Nanobody design against a ribonuclease P protein component

The surface this nanobody covers on its target, the ribonuclease P protein component from Syntrophotalea, is built mainly from two helical stretches, bordered by a loop near the N-terminus and a few other loop residues. It presents a mixture of aromatic, aliphatic, polar and charged side chains. Every structure and outcome described here comes from computation, and none has been measured.

The target sequence is: MKTLGFSLSRCSKIRCSDEYRRLRRNGRRRHTRNFIIYTQLRENSGPARLGLTVSRKVGRAVTRNRVKRLLREFFRLHQSFIGCGQDVSIVAKPGAANLDYWQICDELAFLFRPDIVEKSP

The starting nanobody, of 121 residues, is: QVQLQESGGGLVQAGGSLRLSCAASGTTVSKSISGWYRQAPGKEREFVAAIIRSGITYYADSVKGRFTISRDNAKNTVYLQMNSLKPEDTAVYYCAVVGRPRGGPDPGLYWGQGTQVTVSS

A model of the two together, with the target as the first chain:
């Protein structure tokens, strides 16, 4: 039997795939020059969560992995600014391949605004 | 190494004003994202204001129109001008910078030690 295996509850990637679809259907959508951003405030609390979509139209695997790394670093460093309970999905457009970390930060800084990511009752 | 030194906190009567300063060393604020956060007793740390590299500013709804974030690039300092202070503004205020350390390759998130602001009724 698996003594060191992780539980199915820790494989949030499957849950994240379903949540991506729901987020894109029900969340707020915003276009920037190089990204499409979907956001939704969950009913439960917890840290902000990130989903990434970086397709082959952005570039080769090395380029795509770099874009993913930069977006994860942006999210990691700014997670507390985005707020608890926020689900954020970022879809990279082809132009994202040309961005450095700081250009990404500038383009995504609207995520710090509470009125962008928070719903009134 | 990055160091953030806040100053300008204190006791003030409701309706009064204070100006907080955050002097940064070991990173360049004009190339960084800087912000102010606050934590009242028994509450979570919350976003107050941010200024990004381009100079665009963001504010929490609770402080819009009363607080102004700015920076002086020559002094490498970030400011928070707080006007029309209310008792609910009482908190420890923290400066935060997402920036590249001098001599280092990667951006990081840095916090000051905090400065107490107390608004009496």
């Amino acid at each position: 039997m698996k003594t060191l295996g992780f539980s199915l509850s820790r494989c949030s990637k499957i849950r994240c795939s379903d949540e991506y679809r729901r987020l894109r259907r029900n969340g707020r959508r915003r276009h920037t020059r190089n990204f499409i951003i979907y956001t939704q405030l969950r009913e439960n609390s917890g840290p902000a969560r990130l989903g990434l979509t970086v397709s082959r139209k952005v570039g080769r695997a090395v380029t795509r992995n770099r874009v993913k790394r930069l977006l994860r670093e942006f999210f990691r460093l700014h997670q507390s600014f985005i707020g608890c309970g926020q689900d954020v999905s970022i879809v990279a457009k082809p132009g994202a391949a040309n961005l450095d970390y700081w250009q990404i930060c500038d383009e995504l800084a609207f995520l710090f605004r509470p009125d962008i990511v928070e719903k009134s009752p | 190494q990055v160091q953030l030194q806040e100053s300008g906190g204190g006791l003030v009567q409701a309706g009064g004003s204070l100006r907080l300063s955050c002097a940064a060393s070991g990173t360049t604020v004009s190339k960084s994202i800087s912000g102010w956060y606050r934590q009242a007793p028994g509450k979570e740390r919350e976003f107050v204001a941010a200024i990004i590299r381009s100079g665009i500013t963001y504010y929490a709804d609770s402080v819009k129109g009363r607080f102004t974030i700015s920076r002086d690039n020559a002094k490498n300092t970030v400011y928070l001008q707080m006007n029309s202070l209310k008792p609910e503004d009482t908190a420890v205020y923290y400066c935060a910078v997402v920036g590249r350390p001098r001599g280092g390759p990667d951006p990081g998130l840095y916090w000051g030690q905090g400065t107490q602001v107390t608004v009496s009724s």

Residues are numbered sequentially along each chain, without an antibody numbering scheme. Each candidate is made from the best design so far, called the reference, and compared with it. The first reference is the starting nanobody, which cannot be placed on the target with confidence.

Candidate 1 carries R53L, in CDR2, and is likely to bind the target less avidly than the reference. The edit trades a long, positively charged side chain for a shorter hydrophobic one. Neither design has a reliable pose, so there are no contacts to explain the decline. The binder keeps Arg53.

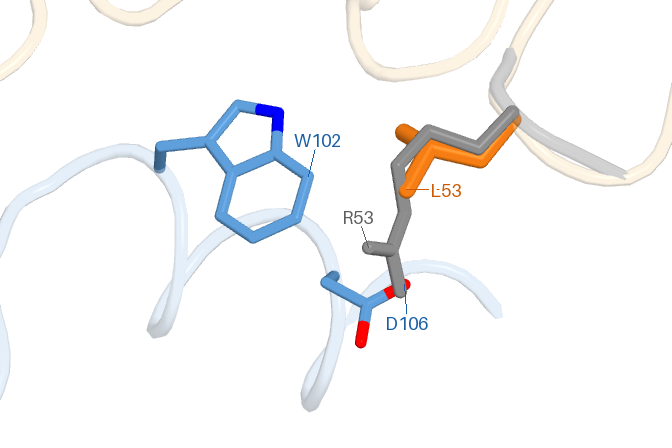
The R53L edit beside target Trp102 and Asp106, with the old side chain in gray, the new one in orange and the target's residues in blue. Only one of the repeated predictions is pictured each time, with dashes for its possible hydrogen bonds; the text follows the consensus of the predictions, so the two can differ.

Candidate 2 combines S32F in CDR1 with R53Y in CDR2, and shows a predicted loss of affinity in comparison to the reference. Aromatic rings can bury a good deal of surface when they have somewhere to sit, but this binder's placement remains as uncertain as before. The loss cannot be assigned to either edit, and both are dropped.

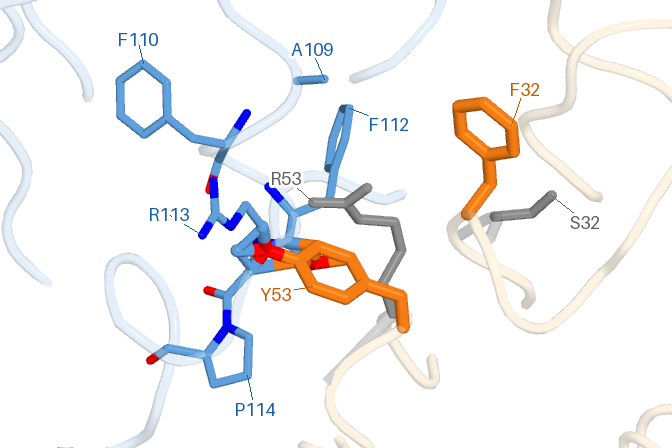
The S32F and R53Y edits, shown with target Ala109, Phe110, Phe112 and Arg113.

Candidate 3 makes the edit I33T in CDR1, under which predicted binding is far better. The nanobody now takes a well-defined position, in which its Thr33 forms a hydrogen bond to target His78 and rests against target His78, Phe81 and Phe112. Threonine is branched like isoleucine, but it is smaller and has a hydroxyl. It plausibly suits this site by offering a polar partner to the histidine and a methyl group to the surrounding rings. This candidate becomes the reference.

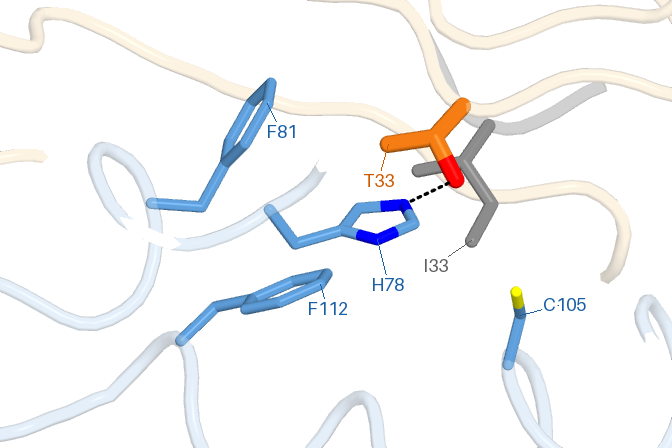
The I33T edit among target His78, Phe81, Cys105 and Phe112.

Candidate 4 pairs R53H with Y58D, both in CDR2, and the predicted direction of binding is steeply downward. In the reference, binder Arg53 lies against target Trp102 and forms a salt bridge with target Asp106, while binder Tyr58 spreads over target Ala109, Phe110, Phe112 and Arg113. The variant has no dependable pose. Histidine lacks arginine's reach and is mostly uncharged, and aspartate is a poor cover for a largely hydrophobic patch, so either edit could be responsible. Neither is kept.

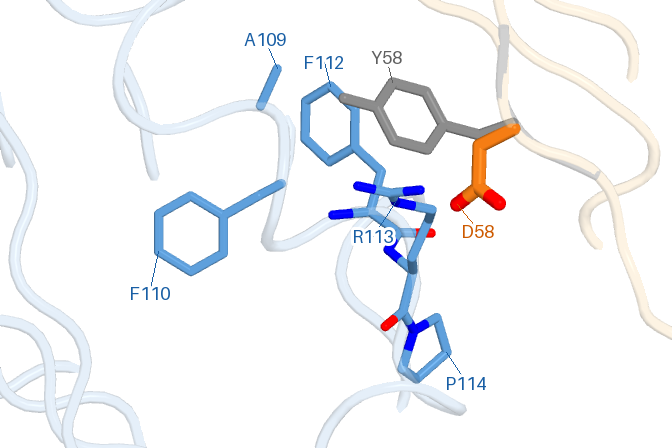
The Y58D edit, shown with target Ala109, Phe110, Phe112 and Arg113.

Candidate 5, the P107Y variant in CDR3, is expected to bind less avidly than the reference. Binder Pro107 sits against target Leu77, Tyr101 and Trp102. Tyrosine retains the aromatic neighbours but loses the leucine, so the larger side chain does not reach more of the target. The compact proline ring may fit this spot more closely, and its restricted backbone may also help shape the loop. Proline stays.

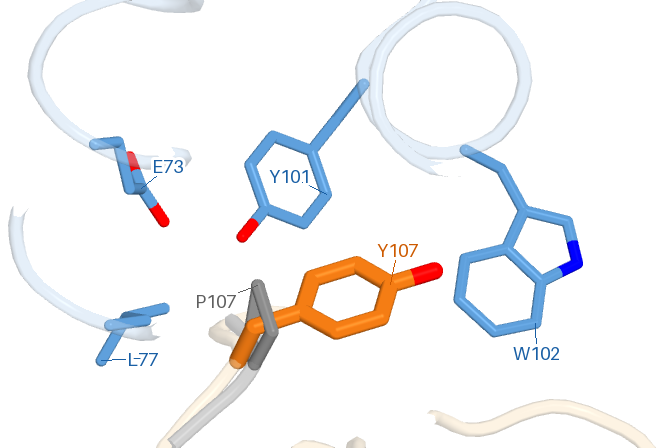
The P107Y edit near target Glu73, Leu77, Tyr101 and Trp102.

Candidate 6 carries Y58M in CDR2 and G99M in CDR3, and shows a large loss of computed affinity relative to the reference. It can no longer be placed reliably. Methionine is hydrophobic, but lacks the flat ring with which binder Tyr58 covers target Ala109, Phe110, Phe112 and Arg113. Binder Gly99 only grazes target Trp102, yet a side chain there could crowd the loop or change its conformation. These effects cannot be separated, and the reference stands.

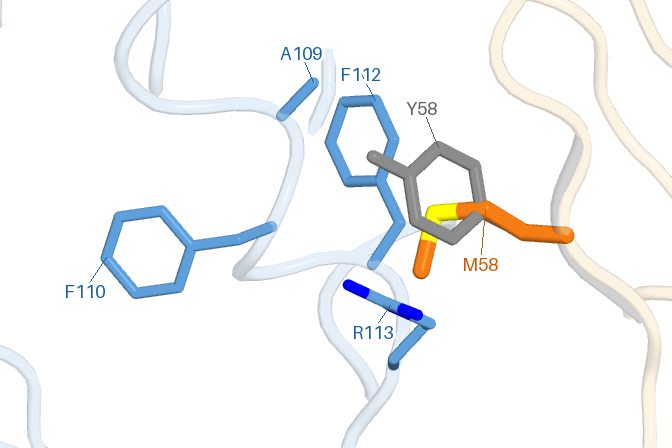
The Y58M edit beside target Ala109, Phe110, Phe112 and Arg113.

Candidate 7 alters neighbouring CDR3 positions with G99W and R100M, and under these edits modelled binding is far worse. Binder Gly99 and Arg100 each make only slight contact with target Trp102, so their direct contacts hardly explain why the variant loses its defined pose. Both candidates that replace the glycine fare badly, which suggests that the loop needs its small size or backbone freedom, although neither tests that edit alone. Both edits are discarded.

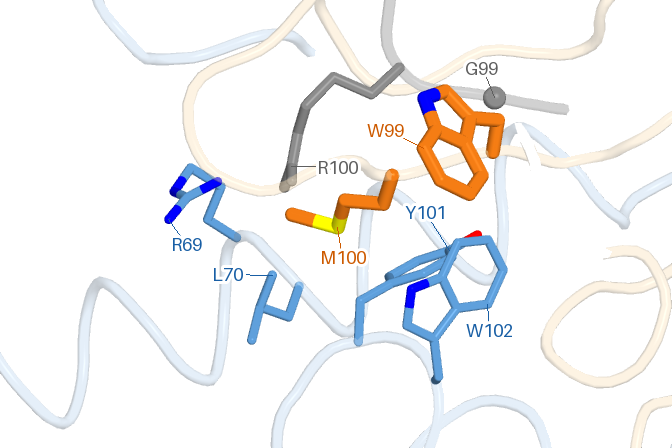
The G99W and R100M edits, shown with target Arg69, Leu70, Tyr101 and Trp102.

Candidate 8 has R53Y alone, and predicted binding moves sharply downward. Without binder Arg53 lying on target Trp102 and pairing with target Asp106, no trustworthy pose emerges. Tyrosine could in principle lie against a tryptophan, but it cannot make a salt bridge. A need for positive charge at the end of a long side chain would also fit the earlier candidates with leucine, tyrosine or histidine here. Arginine is retained.

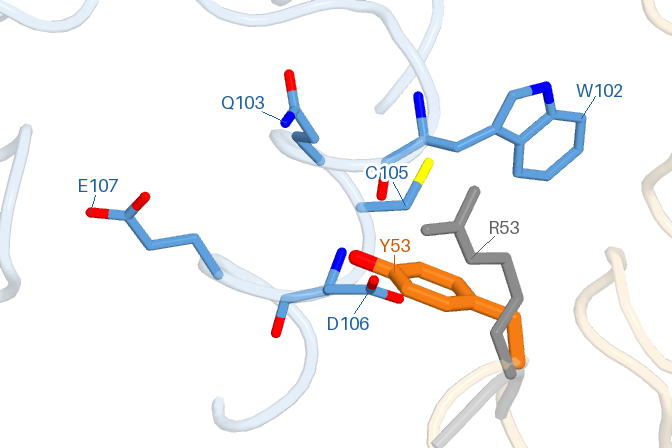
The R53Y edit near target Trp102, Gln103, Asp106 and Glu107.

Candidate 9, with I52W in CDR2, is likely to hold the target less tightly than the reference does. Binder Ile52 touches target Ala109 and Phe112, and tryptophan keeps these while also reaching target His78 and Cys105. Elsewhere, however, binder Thr33 and Ala50 lose their packing against target Phe81, and binder Tyr37 loses its packing against target Ser80. The bulky ring seems to gain local contact by displacing the neighbouring interface. The edit is not kept.

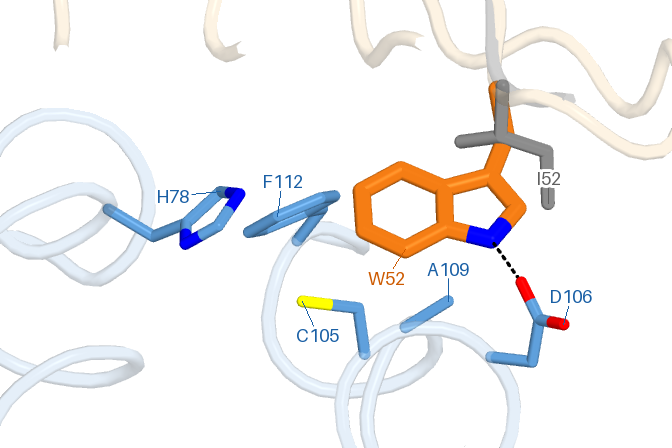
The I52W edit among target His78, Cys105, Ala109 and Phe112.

Candidate 10 joins T33S in CDR1 to P107I in CDR3, and compared with the reference it suffers a large predicted loss of affinity. Binder Ser33 still has a hydroxyl, but it loses threonine's hydrogen bond and close packing, and merely brushes target His78, Trp102 and Cys105. Binder Ile107, like tyrosine before it, meets target Tyr101 and Trp102 but misses Leu77. In the framework, binder Tyr37 and Phe47 stop packing against target Ser80 and Phe81, respectively. Threonine's methyl group may be what seats its hydroxyl, but the proline replacement could account for part of the loss. Neither edit goes forward.

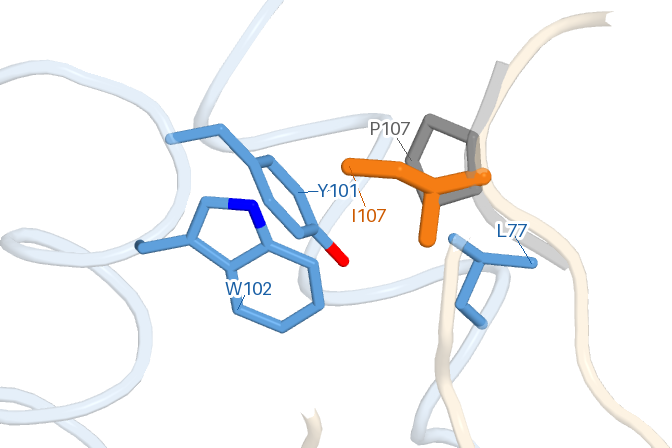
The P107I edit beside target Leu77, Tyr101 and Trp102.

Candidate 11 introduces V98I in CDR3, under which binding is predicted to be worse. Binder Val98 lies against target Leu77 and His78. Isoleucine keeps both and adds target Phe81, while binder Trp111 gains contact with target Leu4. These contacts do not explain the decline, and they show that touching more residues need not improve a design. Valine stays.

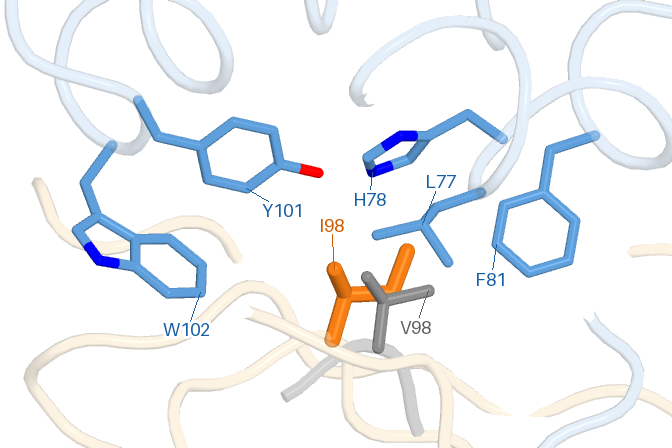
The V98I edit, shown with target Leu77, His78, Phe81, Tyr101 and Trp102.

Candidate 12 carries P107E in CDR3, and the computed trend in binding is strongly downward. The variant has no settled position on the target. Glutamate would bring a charge to the spot where proline meets target Leu77, Tyr101 and Trp102, and burying it among these largely nonpolar side chains is probably costly. With aromatic, aliphatic and acidic replacements all appearing in poorer designs, proline's own shape seems to matter. The reference is unchanged.

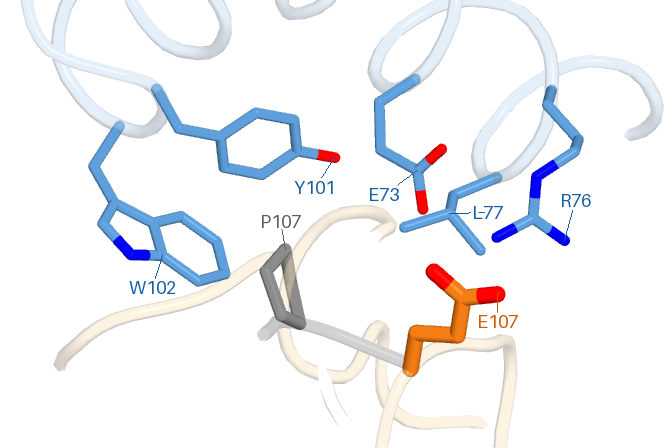
The P107E edit near target Glu73, Arg76, Leu77, Tyr101 and Trp102.

Candidate 13, the I52V variant in CDR2, is likely to bind about as well as the reference. Valine is one carbon smaller but still reaches target Ala109 and Phe112. A close approach between the negative charges of binder Asp61 and target Asp115 disappears, with no evident net benefit. This position appears to tolerate trimming better than enlargement to tryptophan. The reference keeps isoleucine.

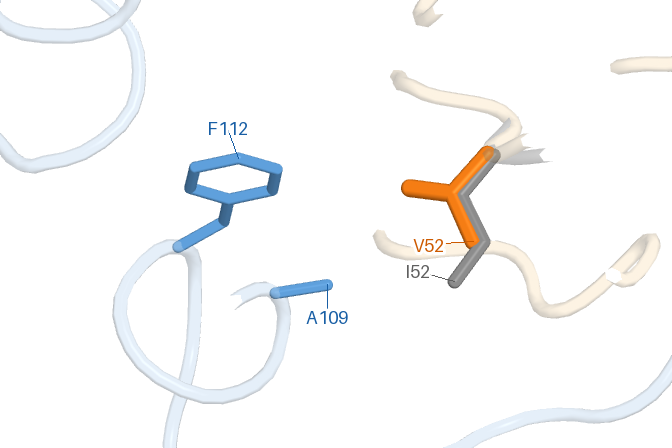
The I52V edit beside target Ala109 and Phe112.

Candidate 14 carries R100T in CDR3 and shows a gain in predicted affinity over the reference. Like the arginine it replaces, binder Thr100 only skims target Trp102, so the contacts do not account for the gain. One possibility is that a short, uncharged side chain suits the loop better than a long, mobile one that makes no salt bridge to the target. The result also casts more suspicion on G99W in candidate 7, though methionine need not behave like threonine. R100T joins I33T in the new reference.

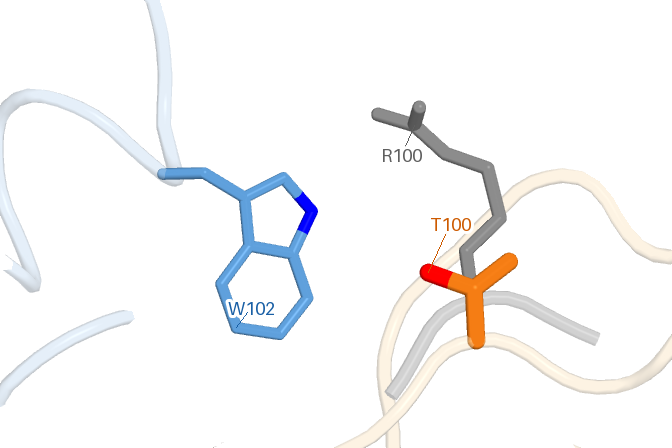
The R100T edit beside target Trp102.

Candidate 15 combines S54T in CDR2 with L109Y in CDR3, and under this pair predicted binding is better. Binder Leu109 has only glancing contact with target Leu77 and Phe81, whereas Tyr109 settles against target Phe6, Leu8 and Ser80 and forms a hydrogen bond to that serine. A ring bearing a hydroxyl suits a place where hydrophobic loop residues adjoin a polar one. Binder Ser54 has no consistent contact, while Thr54 lightly touches target Asp106, and binder Arg53 now packs against that aspartate too. In exchange, binder Tyr37 gives up its hydrogen bonds to the backbone of target Ser80 and Phe81, along with its packing against the latter. The new tyrosine makes the more visible change, but neither edit is tested alone, so the gain belongs to the pair. Both are carried forward.

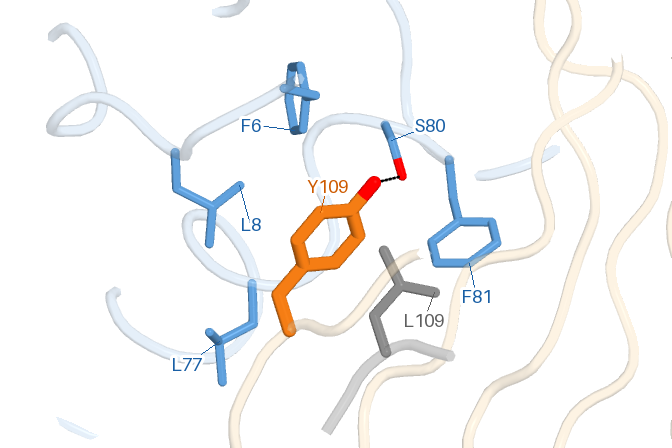
The L109Y edit among target Phe6, Leu8, Leu77, Ser80 and Phe81.

The best design overall is candidate 15, which carries I33T, S54T, R100T and L109Y. Its interface is modelled with confidence, and it is predicted to bind far better than the starting nanobody.

Its sequence is: QVQLQESGGGLVQAGGSLRLSCAASGTTVSKSTSGWYRQAPGKEREFVAAIIRTGITYYADSVKGRFTISRDNAKNTVYLQMNSLKPEDTAVYYCAVVGTPRGGPDPGYYWGQGTQVTVSS

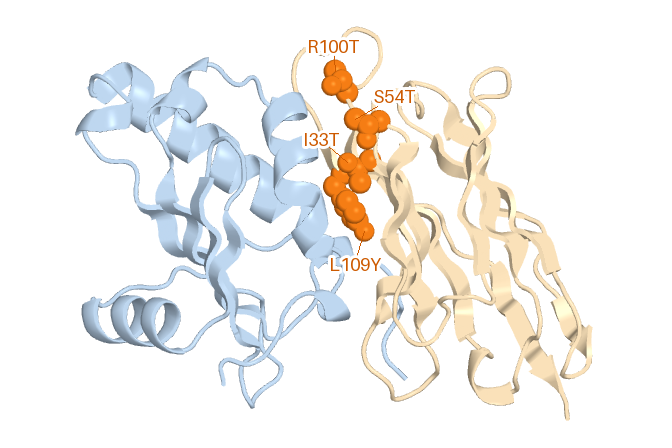
The whole final complex, with the target in pale blue, the binder in pale orange and the side chains that differ from the start as orange spheres.

Against this target, the predictions most clearly favor threonine at binder position 33, where a small, branched, polar side chain can hydrogen bond to target His78 while fitting against Phe81 and Phe112. In CDR2 they favor a modest aliphatic residue at 52 facing target Ala109, and arginine at 53 for target Trp102 and Asp106. Tyrosine at 58 covers target Ala109, Phe110, Phe112 and Arg113, though its importance is inferred only from paired edits. In CDR3 they favor valine at 98 against target Leu77 and His78, threonine over arginine at 100, and proline at 107 against target Tyr101 and Trp102. Tyrosine at 109, favored together with threonine at 54, reaches the target's N-terminal loop, which binder framework residues Gln39, Arg45, Tyr94 and Trp111 also cover.

The predictions argue against removing the binder's positive charge at 53, replacing its proline at 107, or adding bulk at 52 or 98, even when the larger side chain touches more of the target. Less certainly, they also argue against shrinking position 33 to serine, giving up the ring at 58, or putting a large side chain in place of the glycine at 99.